The binder covers a helical face of a hemerythrin-like domain-containing protein, where nonpolar side chains lie among charged and polar ones, along with an exposed strand near the target's C-terminus.

Target sequence: MADTYADAIVKLEADHDRIEALFEKVDKAEGDEKQRLGIRVAGLVKIHMALEEEFLYPALRGNGHDDKLTEGLVEHDTGKLIINDVLSPDTDTDSFGPKLQVLGEQMEHHHKEEEQDGKGVFWMARNAHIDLKAMLKDMEAREAELQAQVAEDDLPAADMNYVEVSESS

Starting minibinder, 66 residues: MSKITVKIRLSREQYRELVDILLEFVEEYPDASASEIGKELLIKLAKSKGDIEETREEAKEYLASQ

Modelled complex:
């Protein structure tokens, strides 16, 4: 229907731009609007990370880039610490703003690292034997599923790579 | 951490403490990025096998030395 990007990497770069723009709106908002926008951006980041972990990172695994992929997973988990807190029904509302500010800073750094020419995972993907157009189609189908879950469900916790929490509230 | 094998298990209270430490350290160590601070907390958490006080102490020592 709506087209789509030239390939998976162009889609992911557009996601980065969309997420960063929404963090700027969160920074400028107050009260209930800040909370609403903050929950929305946390959900977008959660979905975006899932697409990278389910499609991009596995496609790069075992091709001499494993250290960079591990670094990316750790960086994802640093953001998930905040995401899972702010999406929890018992999150501390007094620290909501500071949490979103920290998350935004973490994501901006992470996005720049992924986009780094000659070094980042996006550059690696463009220089690998990966069908990035096929990957885009898989990502779009998965994204639609995840967006429907956000619209219908309590936002389930992001699956962290290195941490597991006993008994979610 | 080249492979994912065993996750560090935290209670809800320990998890909240870790988030609180992240926020505290971002303010306390302005020369370090929020990303770097988060990474060091997770690294120290893994090395301490989930001991929050040890994690705080080890990460603080690392960040103060930078």

Every structure and every effect on binding described here is a computed prediction, not a measurement.

At the outset, binder residues 8 to 10 pair with the target's strand from Tyr162 to Ser166. The binder's first helix lies across target Leu81 and Val102, and its second runs past target Val74, Glu75 and His109. Each step changes the incumbent, the best design so far, and changes carry forward only when a variant replaces it.

Step 1 brings I8V, R12K and V19I, and the predicted result is improved binding. Binder Val8 keeps the backbone hydrogen bonds to target Tyr162 and Glu164. Lys12 forms a salt bridge with target Asp90, which arginine only grazed, while Ile19 stays against target Asp85 but leaves Leu81. The charge pair may help, though no change is tested alone. This variant becomes the incumbent.

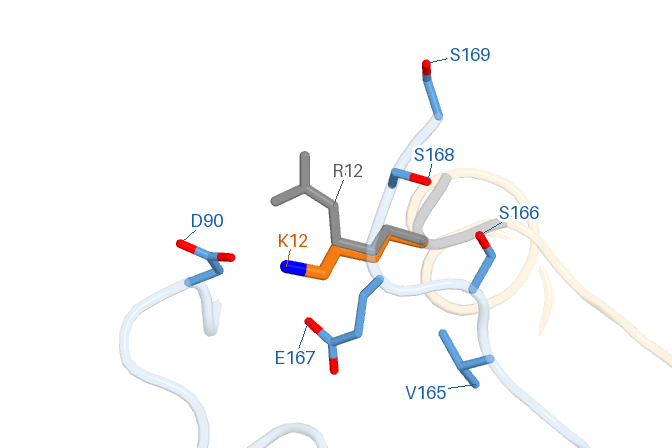
R12K near target Asp90 and Val165 to Ser169, with the old side chain gray, the new one orange and target residues blue. In every panel, a dashed line is a polar contact in that particular model; the text goes by what most predictions agree on, which may be fewer bonds.

Introduced in step 2, I4F, V8A and L18R are a large setback for predicted binding. Binder Phe4 gains contact with target Val74 and Tyr162, and Ala8 preserves the strand pairing, but Lys7 loses its salt bridge to target Asp159. Arg18 puts a charged side chain where leucine met the target's nonpolar Leu81, a plausible source of the loss.

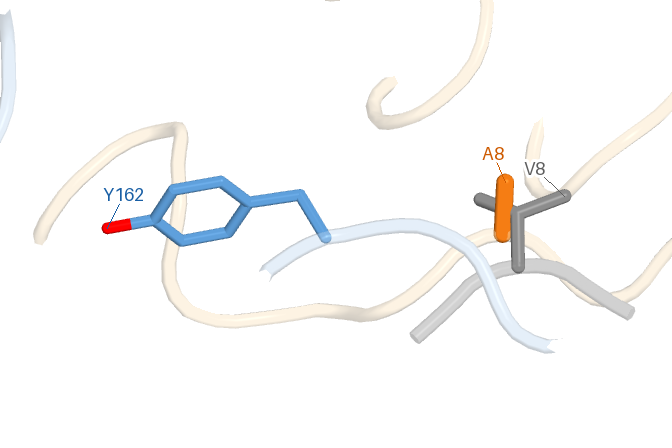
V8A beside target Tyr162.

In step 3, the computed effect of K7Y, R16G and L23F on binding is strongly negative. Binder Lys7 reached along the target from Asp159 to Glu164, whereas tyrosine meets only Glu164. Phe23 adds contact with target Pro98. Gly16 gives up a light touch on target Asp90 and, being flexible, may destabilize the binder's first helix.

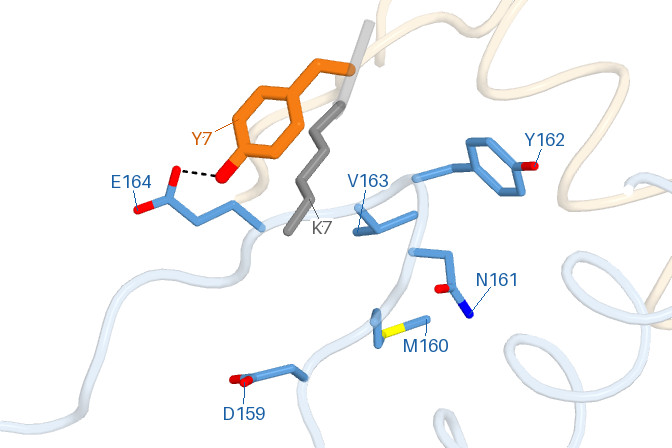
K7Y along target Asp159 to Glu164.

What L10N, S11Q and K39R produce in step 4 is essentially unaltered predicted binding. Binder Asn10 loses the backbone bonds to target Glu164 and Ser166, and Arg39 lacks lysine's salt bridges to target Glu71 and Glu75. The binder shifts, however, and new hydrogen bonds from its Gln11 and Lys3 to the target backbone may compensate. The incumbent stays.

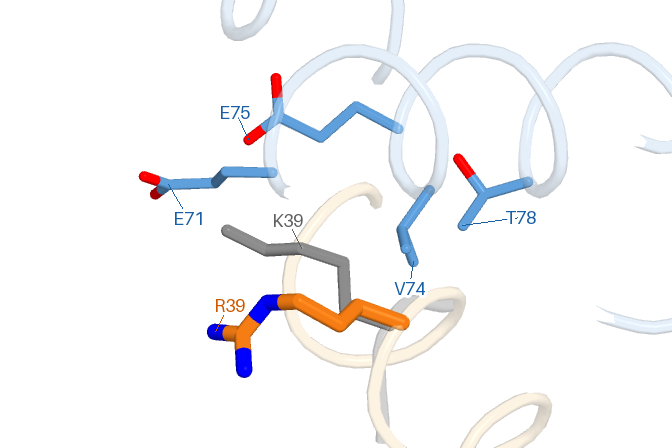
K39R near target Glu71, Val74, Glu75 and Thr78.

Step 5 sets the K3I, V6E and S35L variant against the incumbent, and the variant is predicted to bind tighter. Binder Ile3 makes no lasting contact, and Glu6 only brushes target Tyr162. Leu35 trades serine's hydrogen bond to target His109 for packing against Glu75, Gln106, His109 and His110. Nearby, binder Ser33 now hydrogen-bonds to target His109, and the Ala34 backbone to target Gln106. Even polar residues offer methylene groups and ring faces to pack against, so better filling of this site is a likely explanation. This variant becomes the incumbent.

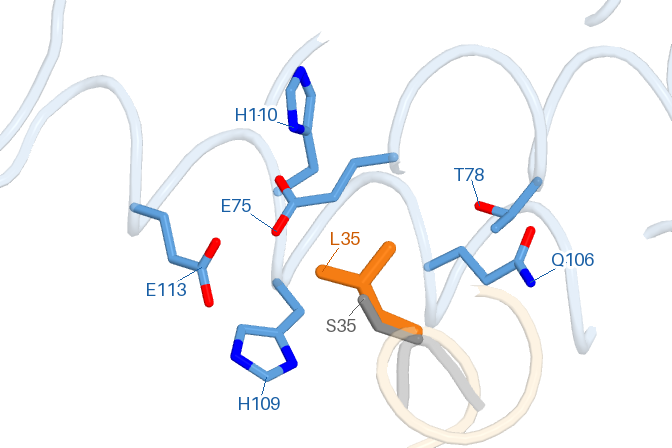
S35L among target Glu75, Gln106, His109 and His110.

Applied in step 6, R9M, V26I and L35Y strongly disfavor modelled binding. Binder Met9 cannot keep the salt bridge to target Glu164, while Ile26 still meets target Val102. Tyr35 hydrogen-bonds to target Glu75 but loses Gln106 and His110, and binder Leu22 and Leu23 both leave target Val102. Added bulk at position 35 or 26 may unseat the helices.

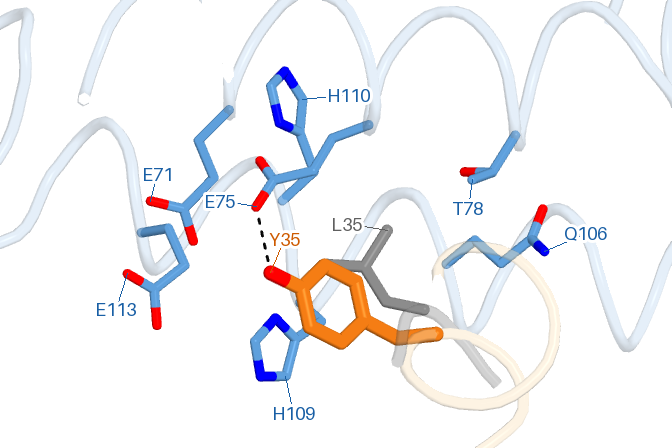
L35Y among target Glu75, Gln106, His109 and His110.

For V8I, K12R and E58L in step 7, the prediction is binding about unaffected. Binder Ile8 keeps the strand pairing, and Leu58 has no regular target partner. Arg12 bridges to target Asp90, a contact Lys12 no longer makes in this incumbent. Reversing these earlier changes at positions 8 and 12 thus appears to cost little.

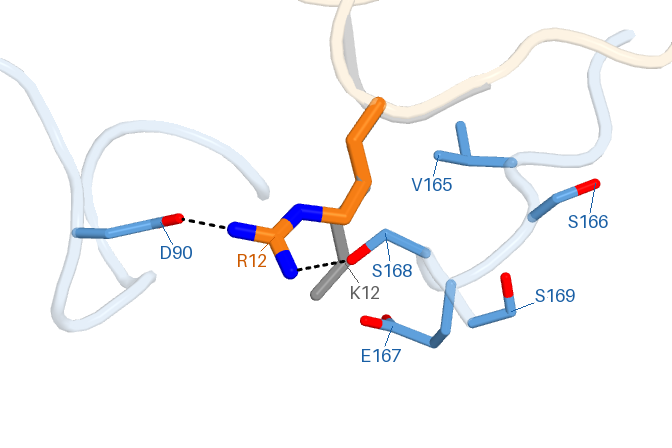
K12R near target Asp90 and Val165 to Ser169.

Introduced in step 8, K7E, Y15P and L42I are roughly neutral for predicted binding. Binder Glu7 loses the bridge to target Asp159 and sits near the like-charged Glu164. Pro15 loses tyrosine's hydrogen bonds to the target backbone at Lys80 and Leu81, and Ile42 leaves target Asp77. New bonds from binder Arg16 to target Asp85 and Asp90 may offset these losses.

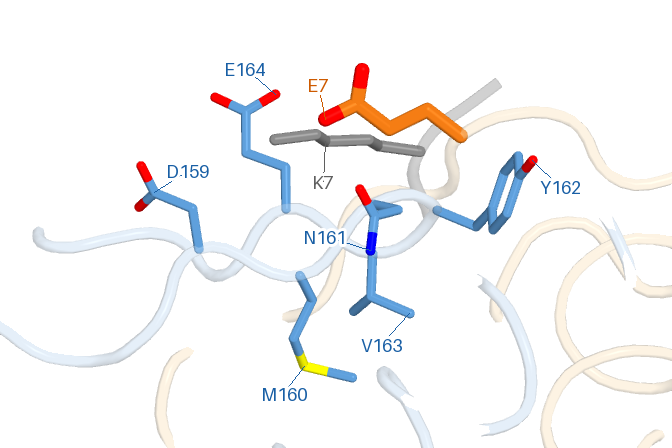
K7E along target Asp159 to Glu164.

In step 9, the expected effect of M1Y, I19T and L35V on binding is negative. Binder Tyr1 adds contact with target Thr70, and Thr19 stays on target Asp85. The shorter Val35 no longer reaches target His110, suggesting an underfilled site, although binder Lys7 also loses its salt bridge.

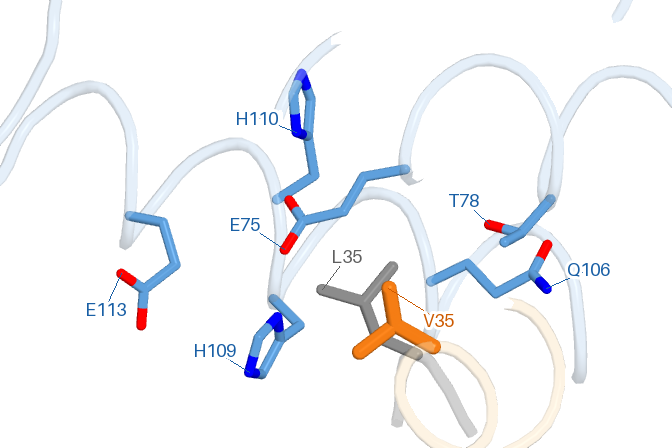
L35V among target Glu75, Gln106, His109 and His110.

What E6R, R9L and E13L produce in step 10 is much the same computed binding. Binder Arg6 and Leu13 make no lasting contact, and Leu9 replaces the salt bridge to target Glu164 with simple packing. That bridge therefore seems dispensable, and its loss is unlikely to explain step 6.

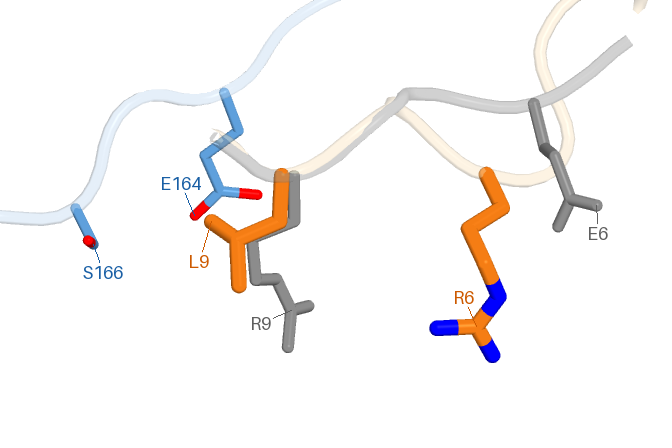
R9L and E6R, with target Glu164 and Ser166.

Step 11 compares the E13Q, L35N and L42Y variant with the incumbent, and the variant is predicted to bind more weakly. Binder Gln13 stays out of the interface. Tyr42 adds a hydrogen bond to target Asp77 and reaches Leu81, Tyr162 and Val163. Asn35 hydrogen-bonds to target Glu75 and His109 but abandons Gln106 and His110, and the bonds from binder Ser33 and Ala34 vanish. The new polar contacts apparently cannot replace leucine's fit, though Tyr42 may carry its own cost.

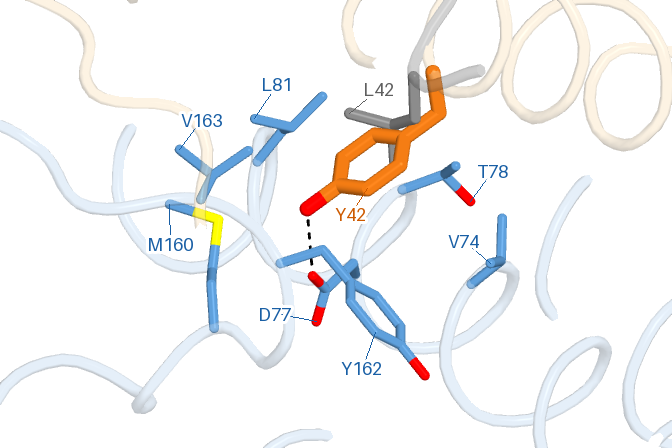
L42Y near target Val74, Asp77, Thr78, Leu81, Tyr162 and Val163.

Applied in step 12, I4F, L10R and S33Q disfavor predicted binding. Binder Phe4 adds contact with target Val74. Arg10 retains the backbone pairing but loses leucine's packing on target Val163, and Gln33 touches target His109 without serine's hydrogen bond. Either loss may contribute, but similar losses are tolerated in steps 4 and 10, so the cause is unclear.

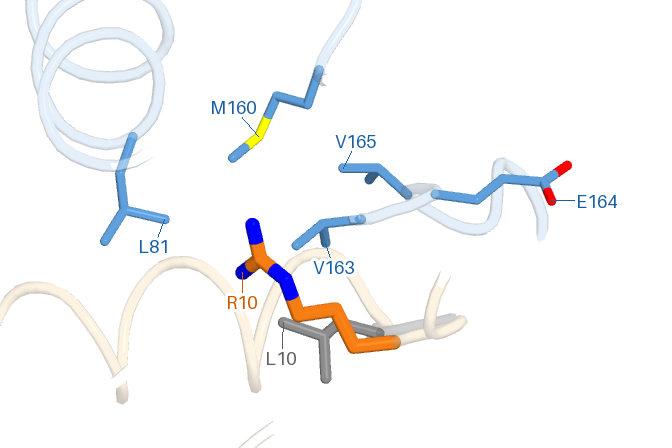
L10R near target Leu81 and Val163 to Val165.

For I3P, K7R and L18F in step 13, the modelled result is binding largely unaffected. Binder Pro3 only skims target Tyr162. Arg7 preserves the bridge to target Asp159 and the hydrogen bond to Met160, while Phe18 rests on target Leu81 as leucine did. Conserved chemistry at both positions probably explains the tolerance.

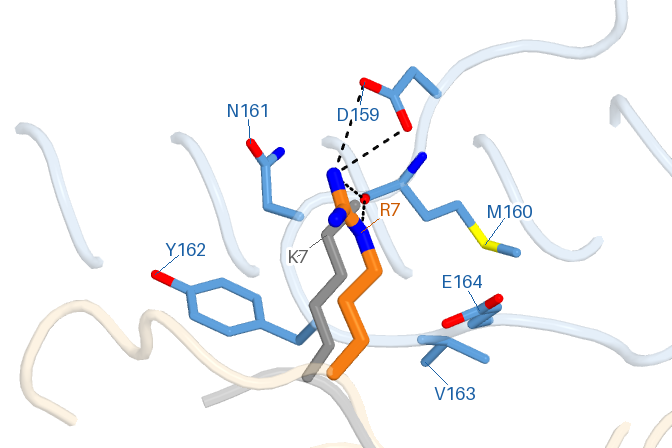
K7R along target Asp159 to Glu164.

In step 14, the predicted effect of K12R, L35S and K49I on binding is strongly negative. The variant cannot be placed reliably, so its contacts are unknown. Binder Arg12 is tolerated in step 7 and Lys49 has no stable target contact, which casts suspicion on losing Leu35. Yet the starting design also has Ser35, so the size of the drop is unexplained.

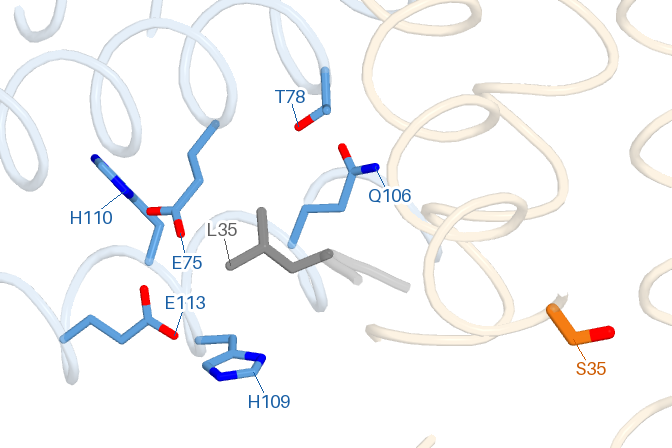
L35S, laid onto the incumbent's pose, among target Glu75, Gln106, His109 and His110.

Introduced in step 15, V8I, E13Y and Y15K are about neutral for computed binding. Binder Ile8 maintains the strand pairing, and Tyr13 finds no lasting partner. Lys15 loses tyrosine's hydrogen bonds but still lies against target Leu81 and Val165, perhaps through its methylene groups.

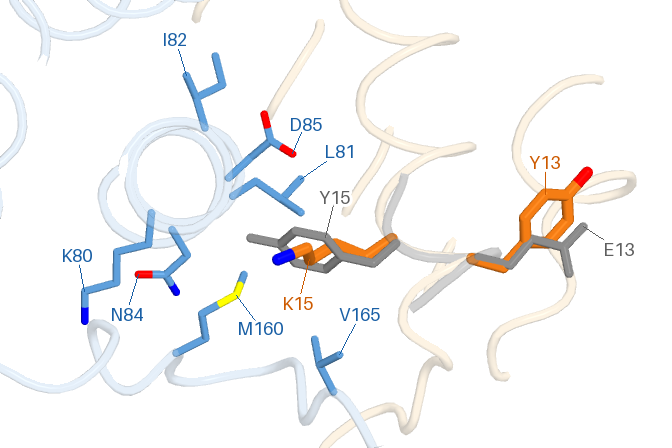
Y15K and E13Y, with target Lys80, Leu81, Asp85 and Val165.

What S11R, K12Q and L18K produce in step 16 is far weaker predicted binding. No dependable arrangement of the complex emerges. In the incumbent, binder Ser11 and Lys12 only graze the target's tail, whereas Leu18 lies on target Leu81. As in step 2, a positive charge at this nonpolar contact is the likeliest cause.

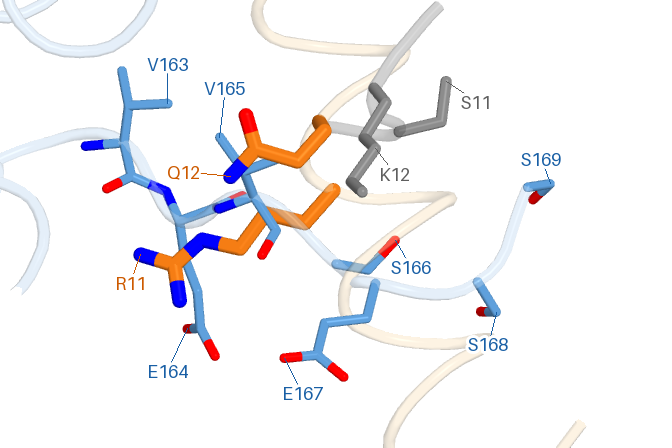
K12Q and S11R, laid onto the incumbent's pose, beside target Val163 to Ser169.

Step 17 sets the L10R, Y15N and L35E variant against the incumbent, and the variant is expected to bind far more weakly. Binder Arg10 again loses target Val163, and Asn15 keeps only packing on target Leu81. Glu35 hydrogen-bonds to target His109 but brings a negative charge close to Glu75 and Glu113. That repulsion may help outweigh new salt bridges from binder Lys12 and Arg16.

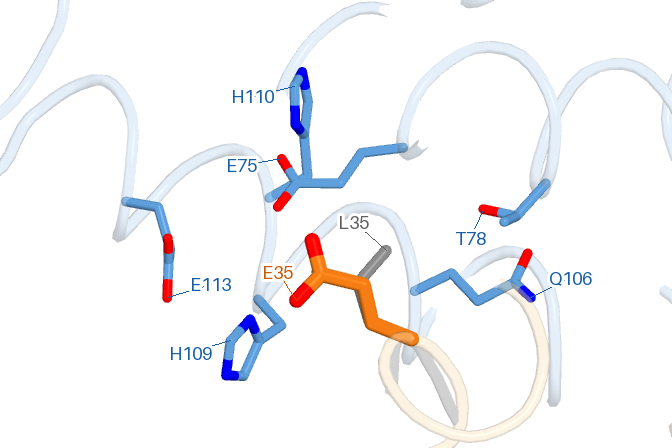
L35E among target Glu75, Gln106, His109 and Glu113.

The best design overall is the incumbent from step 5, which carries K3I, V6E, I8V, R12K, V19I and S35L. It is predicted to bind better than the start, with a confidently modelled interface.

Final sequence: MSIITEKVRLSKEQYRELIDILLEFVEEYPDASALEIGKELLIKLAKSKGDIEETREEAKEYLASQ

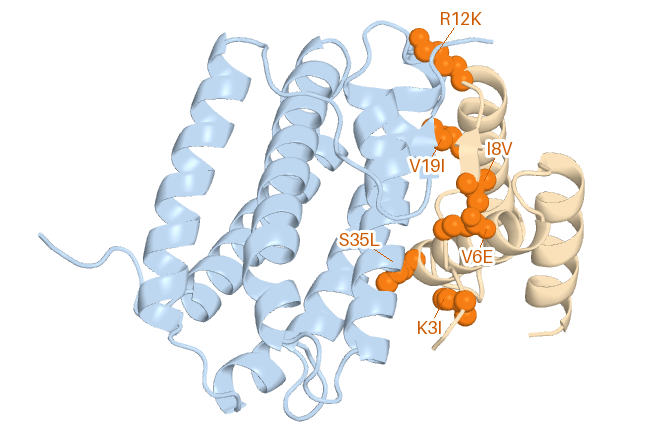
The final complex, with the target pale blue, the binder pale orange and side chains that differ from the start as orange spheres.

Because the changes come in groups, the preferences of single positions are inferences. The predictions most clearly favor leucine at binder position 35, against target Glu75, Gln106, His109 and His110. Every variant that replaces it with a smaller, polar, aromatic or acidic residue fares worse. They also favor a nonpolar side chain, leucine or phenylalanine, at binder position 18 over target Leu81, where arginine and lysine are best avoided.

Around these positions, the favored binder pairs residues 8 and 10 with the target's strand, rests Leu22, Leu23 and Val26 on target Val102, and sets Leu42 against target Val74 and Thr78. Arginine at binder position 10 accompanies poorer predictions, as does the combination of Tyr7, Gly16 and Phe23. The salt bridges from binder positions 7, 9 and 39 and the hydrogen bonds from Tyr15 can each be lost in variants that fare about the same. The predictions thus favor well-fitted nonpolar packing, supported by strand pairing, over additional charge pairs.